A lone tryptophan in a loop, near a run of acidic residues and the first strand of the chain, marked this antibody site on a jacalin-type lectin domain-containing protein from Agaricineae.

Target sequence: MSNTSYATIAAGDNALYSKFTVKGAMWVNPSDHDEGTVPISFNANSDVSVPKFWSADKGLKLLYDTYTAGFDSFRGTIGGGKIFIKTGKGITIKGDISGGPSEGQSFVGSGTWIQG

Starting antibody Fv: VH: EVQLLESGGGLVQPGGSLRLSCAASGFTFSSYAMSWVRQAPGKGLEWVSSITRRRGLTYYADSVKGRFTISRDNSKNTLYLQMNSLRAEDTAVYYCARLDRVKPSNVTYMDVWGQGTTVTVSS VL: QAVLTQPASLSASPGASASLTCTLRSGVKVDDYNIYWYQQKPGSPPQYLLRYKSDSNKQQGSGVPSRFSGSKDASANAGILLISGLQSEDEADYYCMIQDERFKVFGGGTKLTVL

Modelled complex:
């Protein structure tokens, strides 16, 4: 069962665009799950460099059942104006991007979910 | 038996105010989020507002934001909707609804509805 | 364009089946959402019927007969309420709903007539 929310993604500011940040909002695991959502970030690296990419503000769909802070792995595809990420904790990030590879390609990596 | 009973509807002039109440019985009121949903004459359903189990978080449709205030008193098992700056387009039957959660997520749906109370905004 | 679109009316014979559609607008993919269905008879409040996300993730409302079922047509970007073995008491308005973040959105409703 998935909560639906929206997210924004941008590649990090370095010469090799292996770092990126996903920002969105989730119900984090407080003692009372219906207290609403808080800002969250996924600060991640892919195992390979990809061209700089970014989304519109709230341009991606964020799908999750529950939020758990900390380390998470991911696999996905990027390119052709699209991104799809599925994390080991079962979180999905998908939608349209600008930049990135001209054709879709696989990419994998890991990152850290934090509140803020 | 789970029951929700709305009251406080009536005839009011544009720009006026009205407070709706919803008395809950047959369940632990403080364990459920709640909603108001309205239905204009001959029209479909429109979600108006929701409130979490604890009264710290409230959500509103854009059409009522800034004019309506949802609240609850868990000690009285009562949900409220304060409606200010009423307009003709606010004319509707207003339903109180109990929200149940689709675990483990926080997605909710209206599992129990009240009978409704009618608000008419007319000169 | 409305987020959820339902046909205004549908007619079917007793004993037959009715398939009520709830189409999401472009950019809102049906596969991402729980589709909730409500029944409203004249002069009465709505009543919850069921939720459908997938065949492995669905829920029938309390006391709702098994002849009511949900599905999706992903190619049409639509949720579907199937009512089999139609009875005269099934004559009602039917609304679909989704939750987008914290906002709940209803379709315009379909009036089902059982002839």
């Amino acid at each position: 069962m998935s909560n639906t929310s929206y997210a924004t993604i941008a590649a990090g500011d370095n010469a090799l665009y292996s770092k990126f940040t996903v920002k969105g909002a989730m119900w984090v695991n407080p003692s009372d799950h219906d207290e609403g959502t808080v800002p969250i970030s996924f600060n991640a690296n892919s195992d390979v460099s990809v061209p700089k990419f970014w989304s519109a503000d709230k341009g991606l769909k964020l799908l999750y059942d529950t939020y758990t802070a900390g380390f998470d792995s991911f696999r996905g595809t990027i390119g052709g104006g699209k991104i799809f990420i599925k994390t080991g904790k079962g979180i999905t990030i998908k939608g349209d991007i600008s930049g990135g590879p001209s054709e879709g390609q696989s990419f994998v990596g890991s990152g850290t979910w934090i509140q803020g | 038996e789970v029951q929700l009973l709305e009251s406080g509807g009536g005839l009011v002039q544009p720009g006026g105010s009205l407070r709706l109440s919803c008395a809950a019985s047959g369940f632990t009121f403080s364990s459920y989020a709640m909603s108001w949903v309205r239905q204009a004459p001959g029209k479909g359903l429109e979600w108006v507002s929701s409130i979490t189990r604890r009264r710290g978080l409230t959500y509103y449709a854009d059409s009522v934001k800034g004019r309506f205030t949802i609240s609850r008193d868990n000690s009285k098992n009562t949900l409220y909707l304060q409606m200010n700056s009423l307009r003709a387009e606010d004319t509707a039957v207003y339903y109180c609804a109990r929200l149940d959660r689709v675990k483990p997520s926080n997605v909710t749906y209206m599992d129990v509805w009240g009978q409704g109370t009618t608000v008419t905004v007319s000169s | 364009q409305a987020v959820l679109t339902q046909p205004a009316s549908l007619s079917a014979s007793p004993g037959a089946s009715a398939s009520l559609t709830c189409t999401l607008r472009s950019g809102v993919k049906v596969d991402d959402y729980n589709i909730y269905w409500y029944q409203q008879k004249p002069g009465s409040p709505p009543q919850y019927l069921l939720r459908y996300k997938s065949d492995s993730n669905k829920q029938q409302g309390s006391g709702v007969p098994s002849r009511f079922s949900g599905s999706k047509d992903a190619s049409a970007n639509a949720g579907i309420l199937l009512i089999s073995g139609l009875q005269s008491e099934d004559e009602a308005d039917y609304y679909c709903m989704i939750q987008d973040e914290r906002f709940k959105v209803f379709g315009g409703g379909t009036k089902l007539t059982v002839l």

Every structure and outcome here was computed, so the rankings reflect predictions rather than measured affinities. Numbering runs sequentially along each chain, without an antibody scheme.

In the starting model, heavy CDR2 faced the target's acidic loop at Asp32, Asp34 and Glu35, while heavy CDR3 reached Trp27 and the N-terminus. The light chain met the target's first strand and its Lys61 and Lys94. Each candidate was made from the best design so far, called the parent.

The first candidate carried heavy Val107Ala, shortening a CDR3 side chain that rested against target Asn3. When this change was introduced, predicted binding weakened. The model could not place the variant reliably, so a cost from removing two methyl groups in this background was only an inference.

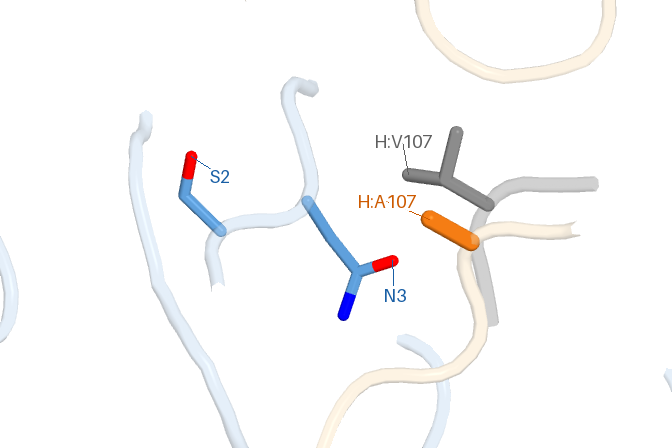
Heavy Val107Ala is shown beside target Ser2 and Asn3, with the old side chain gray, the new one orange and target residues blue. In every panel, a dashed line is a polar contact in that particular model; the text counts only contacts that most of the models share.

The next candidate paired heavy Ser105Asn with light Tyr33Gln. The serine grazed target Met1, Ser2, Asn3 and Asp65, while the tyrosine lay against target Thr4 and hydrogen-bonded to Lys61. Introducing the pair lowered predicted affinity, and no dependable pose emerged. Glutamine can hydrogen-bond but lacks tyrosine's broad ring, a plausible cost, although either change could have been responsible.

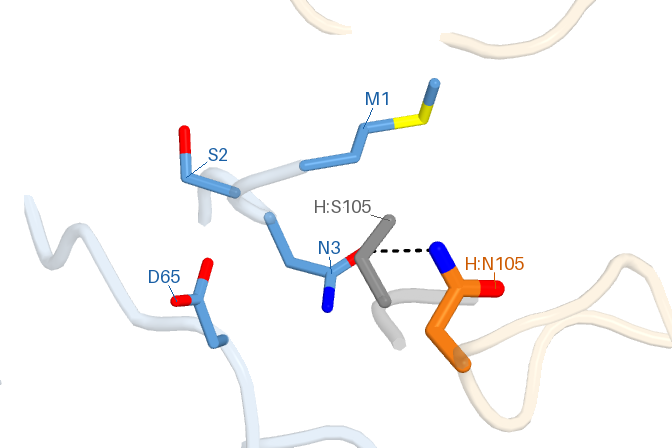
Heavy Ser105Asn is shown with target Met1, Ser2, Asn3 and Asp65.

Light Glu101Asp altered a CDR3 residue that made a backbone-to-backbone hydrogen bond with target Thr4 and another hydrogen bond with Ser5. The computed result was a loss of binding relative to the parent. Aspartate keeps the charge with one less methylene, but without a trustworthy pose the loss went unexplained.

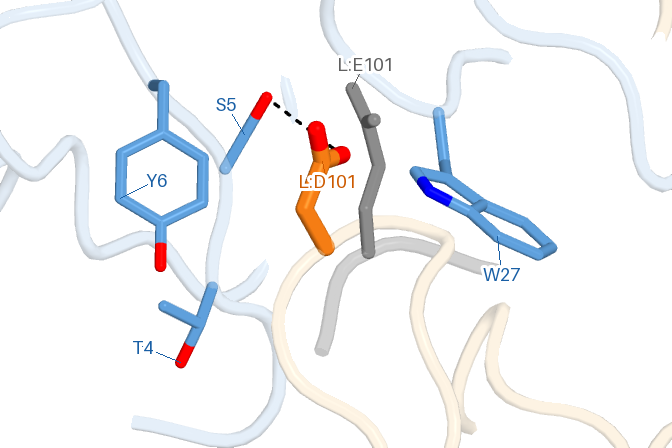
Light Glu101Asp is shown with target Thr4, Ser5, Tyr6 and Trp27.

Heavy Asn106Asp came together with light Asp100Glu. The asparagine nestled against target Trp27 and His33 and made a backbone hydrogen bond to Asn3; the light aspartate touched and hydrogen-bonded to target Tyr6. Of the two designs, the better predicted binder was the parent. The variant's placement was uncertain, and the effects of added charge and added length could not be separated.

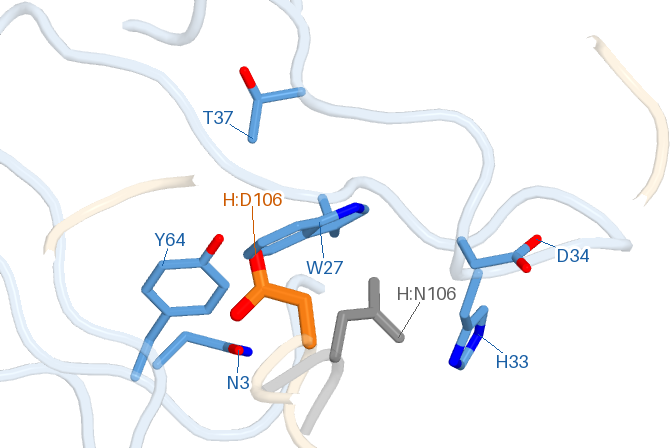
Heavy Asn106Asp is overlaid on the earlier design's pose, near target Asn3, Trp27, His33 and Asp34.

Light Asp32Pro and light Arg102Tyr followed. The aspartate formed a salt bridge with target Lys94 and touched Leu63, while the arginine leaned on target Trp27. Where these changes were made, modelled affinity slipped, with no clear binding arrangement. Proline removes the charge and constrains the backbone, which may have mattered, but the tyrosine could also have contributed.

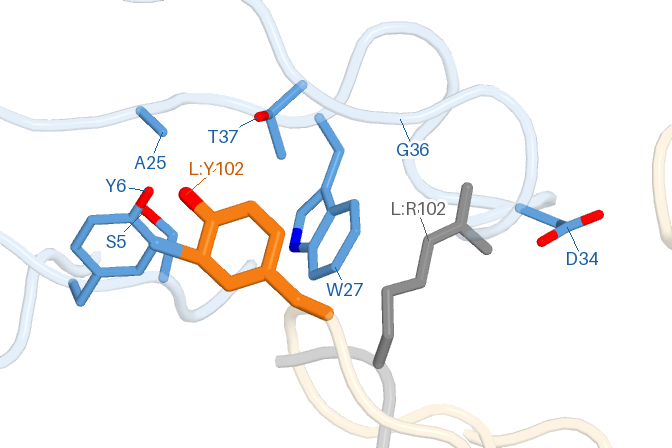
Light Arg102Tyr is shown with target residues including Tyr6, Trp27 and Asp34.

Heavy Asn106Asp was then tried alone, at the position contacting target Asn3, Trp27 and His33. When it entered the parent, predicted binding weakened. No reliable structure resulted, but these side chains are nearly the same size, which pointed to charge: a carboxylate probably sat poorly beside the target's acidic loop.

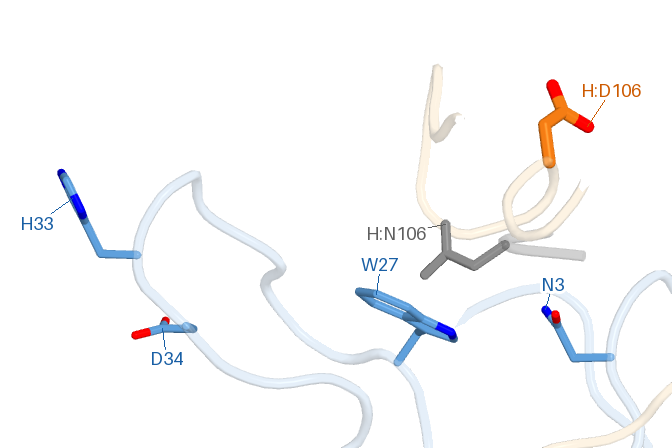
Heavy Asn106Asp is shown with target Asn3, Trp27, His33 and Asp34.

Light Asp32Ser put a small, neutral side chain at the CDR1 position that met target Leu63 and Lys94. Introducing it lowered the expected affinity and left the pose unresolved. Serine lacks proline's backbone restrictions, so the missing salt bridge was the simplest explanation covering both replacements.

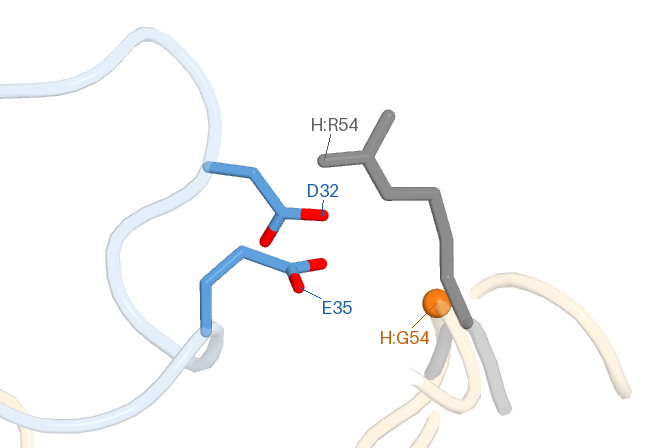
Heavy Arg54Gly is overlaid on the earlier design's pose, near target Asp32 and Glu35.

Just before that serine variant in the series, heavy Arg54Gly was combined with light Asp100Tyr. The arginine formed a salt bridge with target Asp32, and the aspartate hydrogen-bonded to target Tyr6. The prediction was a loss relative to the parent, with no settled pose. Glycine could not keep that salt bridge, though the bulky tyrosine might equally have disturbed the contact with the first strand.

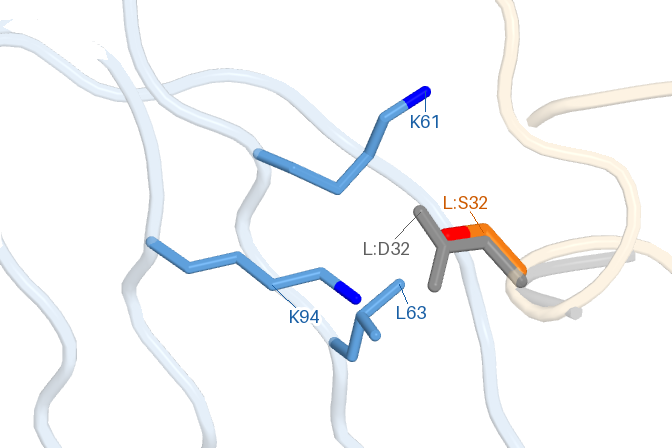
Light Asp32Ser is overlaid on the earlier design's pose, near target Lys61, Leu63 and Lys94.

Heavy Asn106Asp next appeared with light Asn34His. The heavy asparagine lay against target Trp27 and His33, whereas the light one only brushed target Met1 and Ser2. Between parent and variant, the computation favored the parent. No convincing pose was found, and since the heavy change had already lost alone, little could be learned about the histidine.

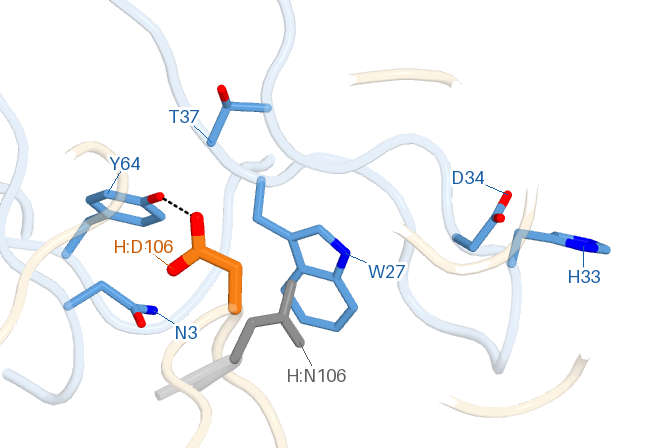
Heavy Asn106Asp is shown with target residues including Asn3, Trp27, His33 and Tyr64.

Heavy Leu57Tyr was paired with light Glu101Asp. The leucine, in CDR2, touched target Glu35, and the glutamate bonded to target Thr4 and Ser5. Where both changes were made, predicted affinity climbed, and this candidate became the parent. The tyrosine lay against target Asp34 and Gly36, while the aspartate kept both hydrogen bonds and added close contact with target Ser5 and Tyr6. Because the aspartate had lost alone, the gain apparently depended on the tyrosine, by itself or in combination.

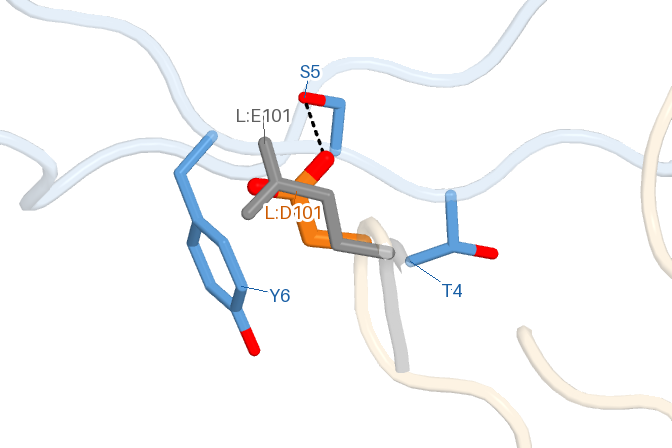
Light Glu101Asp is shown with target Thr4, Ser5 and Tyr6.

Light Lys29Asp reversed the charge of a CDR1 residue that had no consistent contact with the target. When it was introduced, predicted binding improved greatly, and the change was carried forward. The aspartate formed a salt bridge with target Lys94, plausibly replacing repulsion between two lysines with attraction. Elsewhere, heavy Thr52 gained a hydrogen bond to target Asp34, and heavy Ser105 settled against target Asp65.

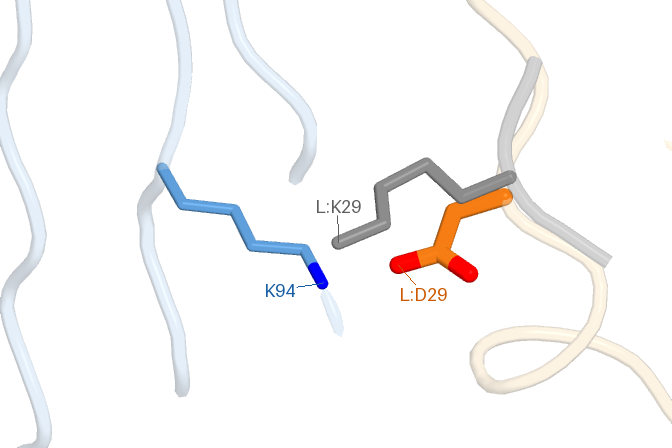
Light Lys29Asp is shown with target Lys94.

Heavy Ser105Asp came with light Lys53Phe. The serine touched target Ser2 and Asp65, and the lysine hydrogen-bonded to the backbone of target Met1. Introducing the pair lowered computed affinity. The aspartate bonded to the backbone of target Met1 and Ser2 but sat close to the like-charged Asp65, which also lost contact with heavy Pro104. The phenylalanine touched target Ser2 without replacing the lysine's bond. Either repulsion or that missing bond could have outweighed the new contacts.

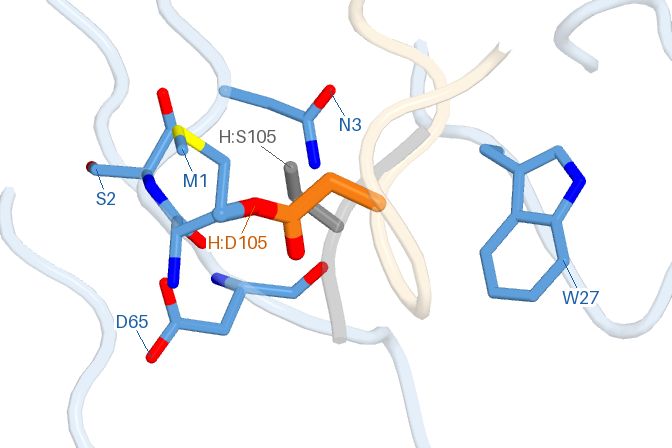
Heavy Ser105Asp is shown with target Met1, Ser2, Asn3, Trp27 and Asp65.

Heavy Thr52Tyr was also tried with heavy Ser105Asp. The threonine hydrogen-bonded to target Asp34 and touched Glu35, while the serine sat against target Ser2 and Asp65. The predicted result was a large loss relative to the parent. The tyrosine reached target Trp27 and Asp34 but gave up the hydrogen bond, the aspartate again approached target Asp65, and heavy Val107 lost its backbone bond to target Asn3. Added bulk may have compounded the charge repulsion, though neither change was tested alone.

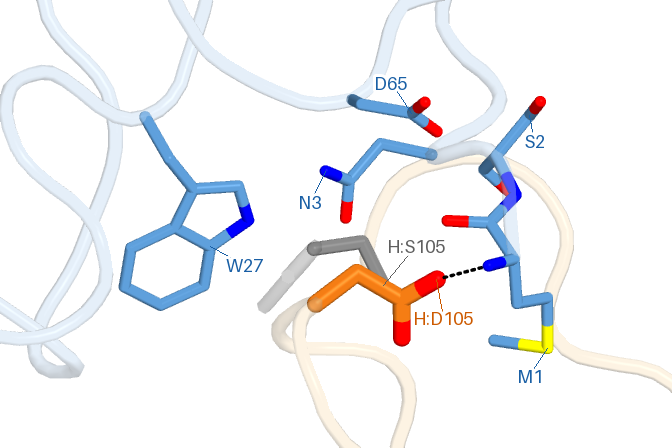
Heavy Ser105Asp is shown among target residues including Met1, Ser2 and Asp65.

Heavy Tyr57Ser and heavy Val107Ala shrank two side chains. The tyrosine lay on target Asp34 and Gly36; the valine touched target Ser2 and Asn3 and made a backbone bond to the latter. Of the two designs, the better predicted binder was the variant, so both changes were kept. The serine only skimmed target Gly36, while the alanine retained the Ser2 contact and the backbone bond. Heavy Arg101, Val102 and Pro104 gained contacts with target Trp27, Ser2 and Thr66, respectively. Smaller residues perhaps let heavy CDR3 settle closer, but the alanine had lost in the starting background, and neither change could be credited separately.

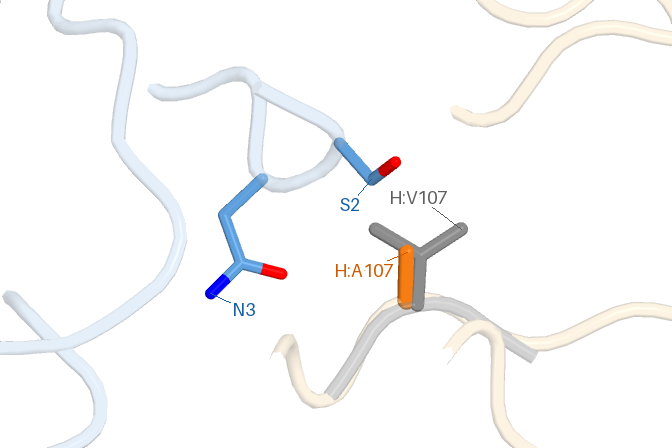
Heavy Val107Ala is shown with target Ser2 and Asn3.

That candidate was the best overall, with a confidently modelled interface and far better predicted binding than the start. It differed by heavy Leu57Ser, heavy Val107Ala, light Lys29Asp and light Glu101Asp.

Final design: VH: EVQLLESGGGLVQPGGSLRLSCAASGFTFSSYAMSWVRQAPGKGLEWVSSITRRRGSTYYADSVKGRFTISRDNSKNTLYLQMNSLRAEDTAVYYCARLDRVKPSNATYMDVWGQGTTVTVSS VL: QAVLTQPASLSASPGASASLTCTLRSGVDVDDYNIYWYQQKPGSPPQYLLRYKSDSNKQQGSGVPSRFSGSKDASANAGILLISGLQSEDEADYYCMIQDDRFKVFGGGTKLTVL

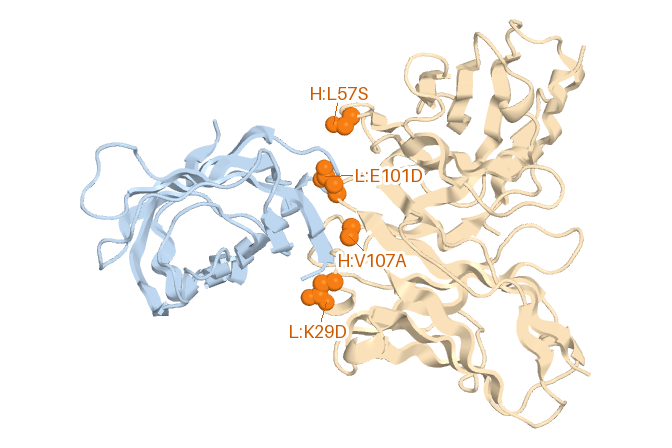
The final complex is shown with the target pale blue, the binder pale orange and side chains that differ from the start as orange spheres.

The predictions favored a binder that matched each local charge on the target. Acidic light Asp29 and Asp32 faced target Lys94, the latter also reaching Lys61, while basic heavy Arg54 paired with target Asp32. Along the target's N-terminal stretch, they favored hydrogen-bonding partners: light Lys53 for Met1, light Asp101 for Thr4 and Ser5, and light Asp100 for Tyr6, with aromatic light Tyr33 against Thr4. Heavy CDR3 did best with neutral Asn106 beside target Trp27 and with backbone bonds from heavy 106 and 107 to target Asn3.

The predictions argued against an acid at heavy 106 and against removing the acid at light 32. On the weaker evidence of paired changes, they also disfavored an acid at heavy 105 and a bulky ring at heavy 52. The preferred sizes at heavy 57, heavy 107 and light 101 appeared to depend on the rest of the design, so those positions were best judged in combination.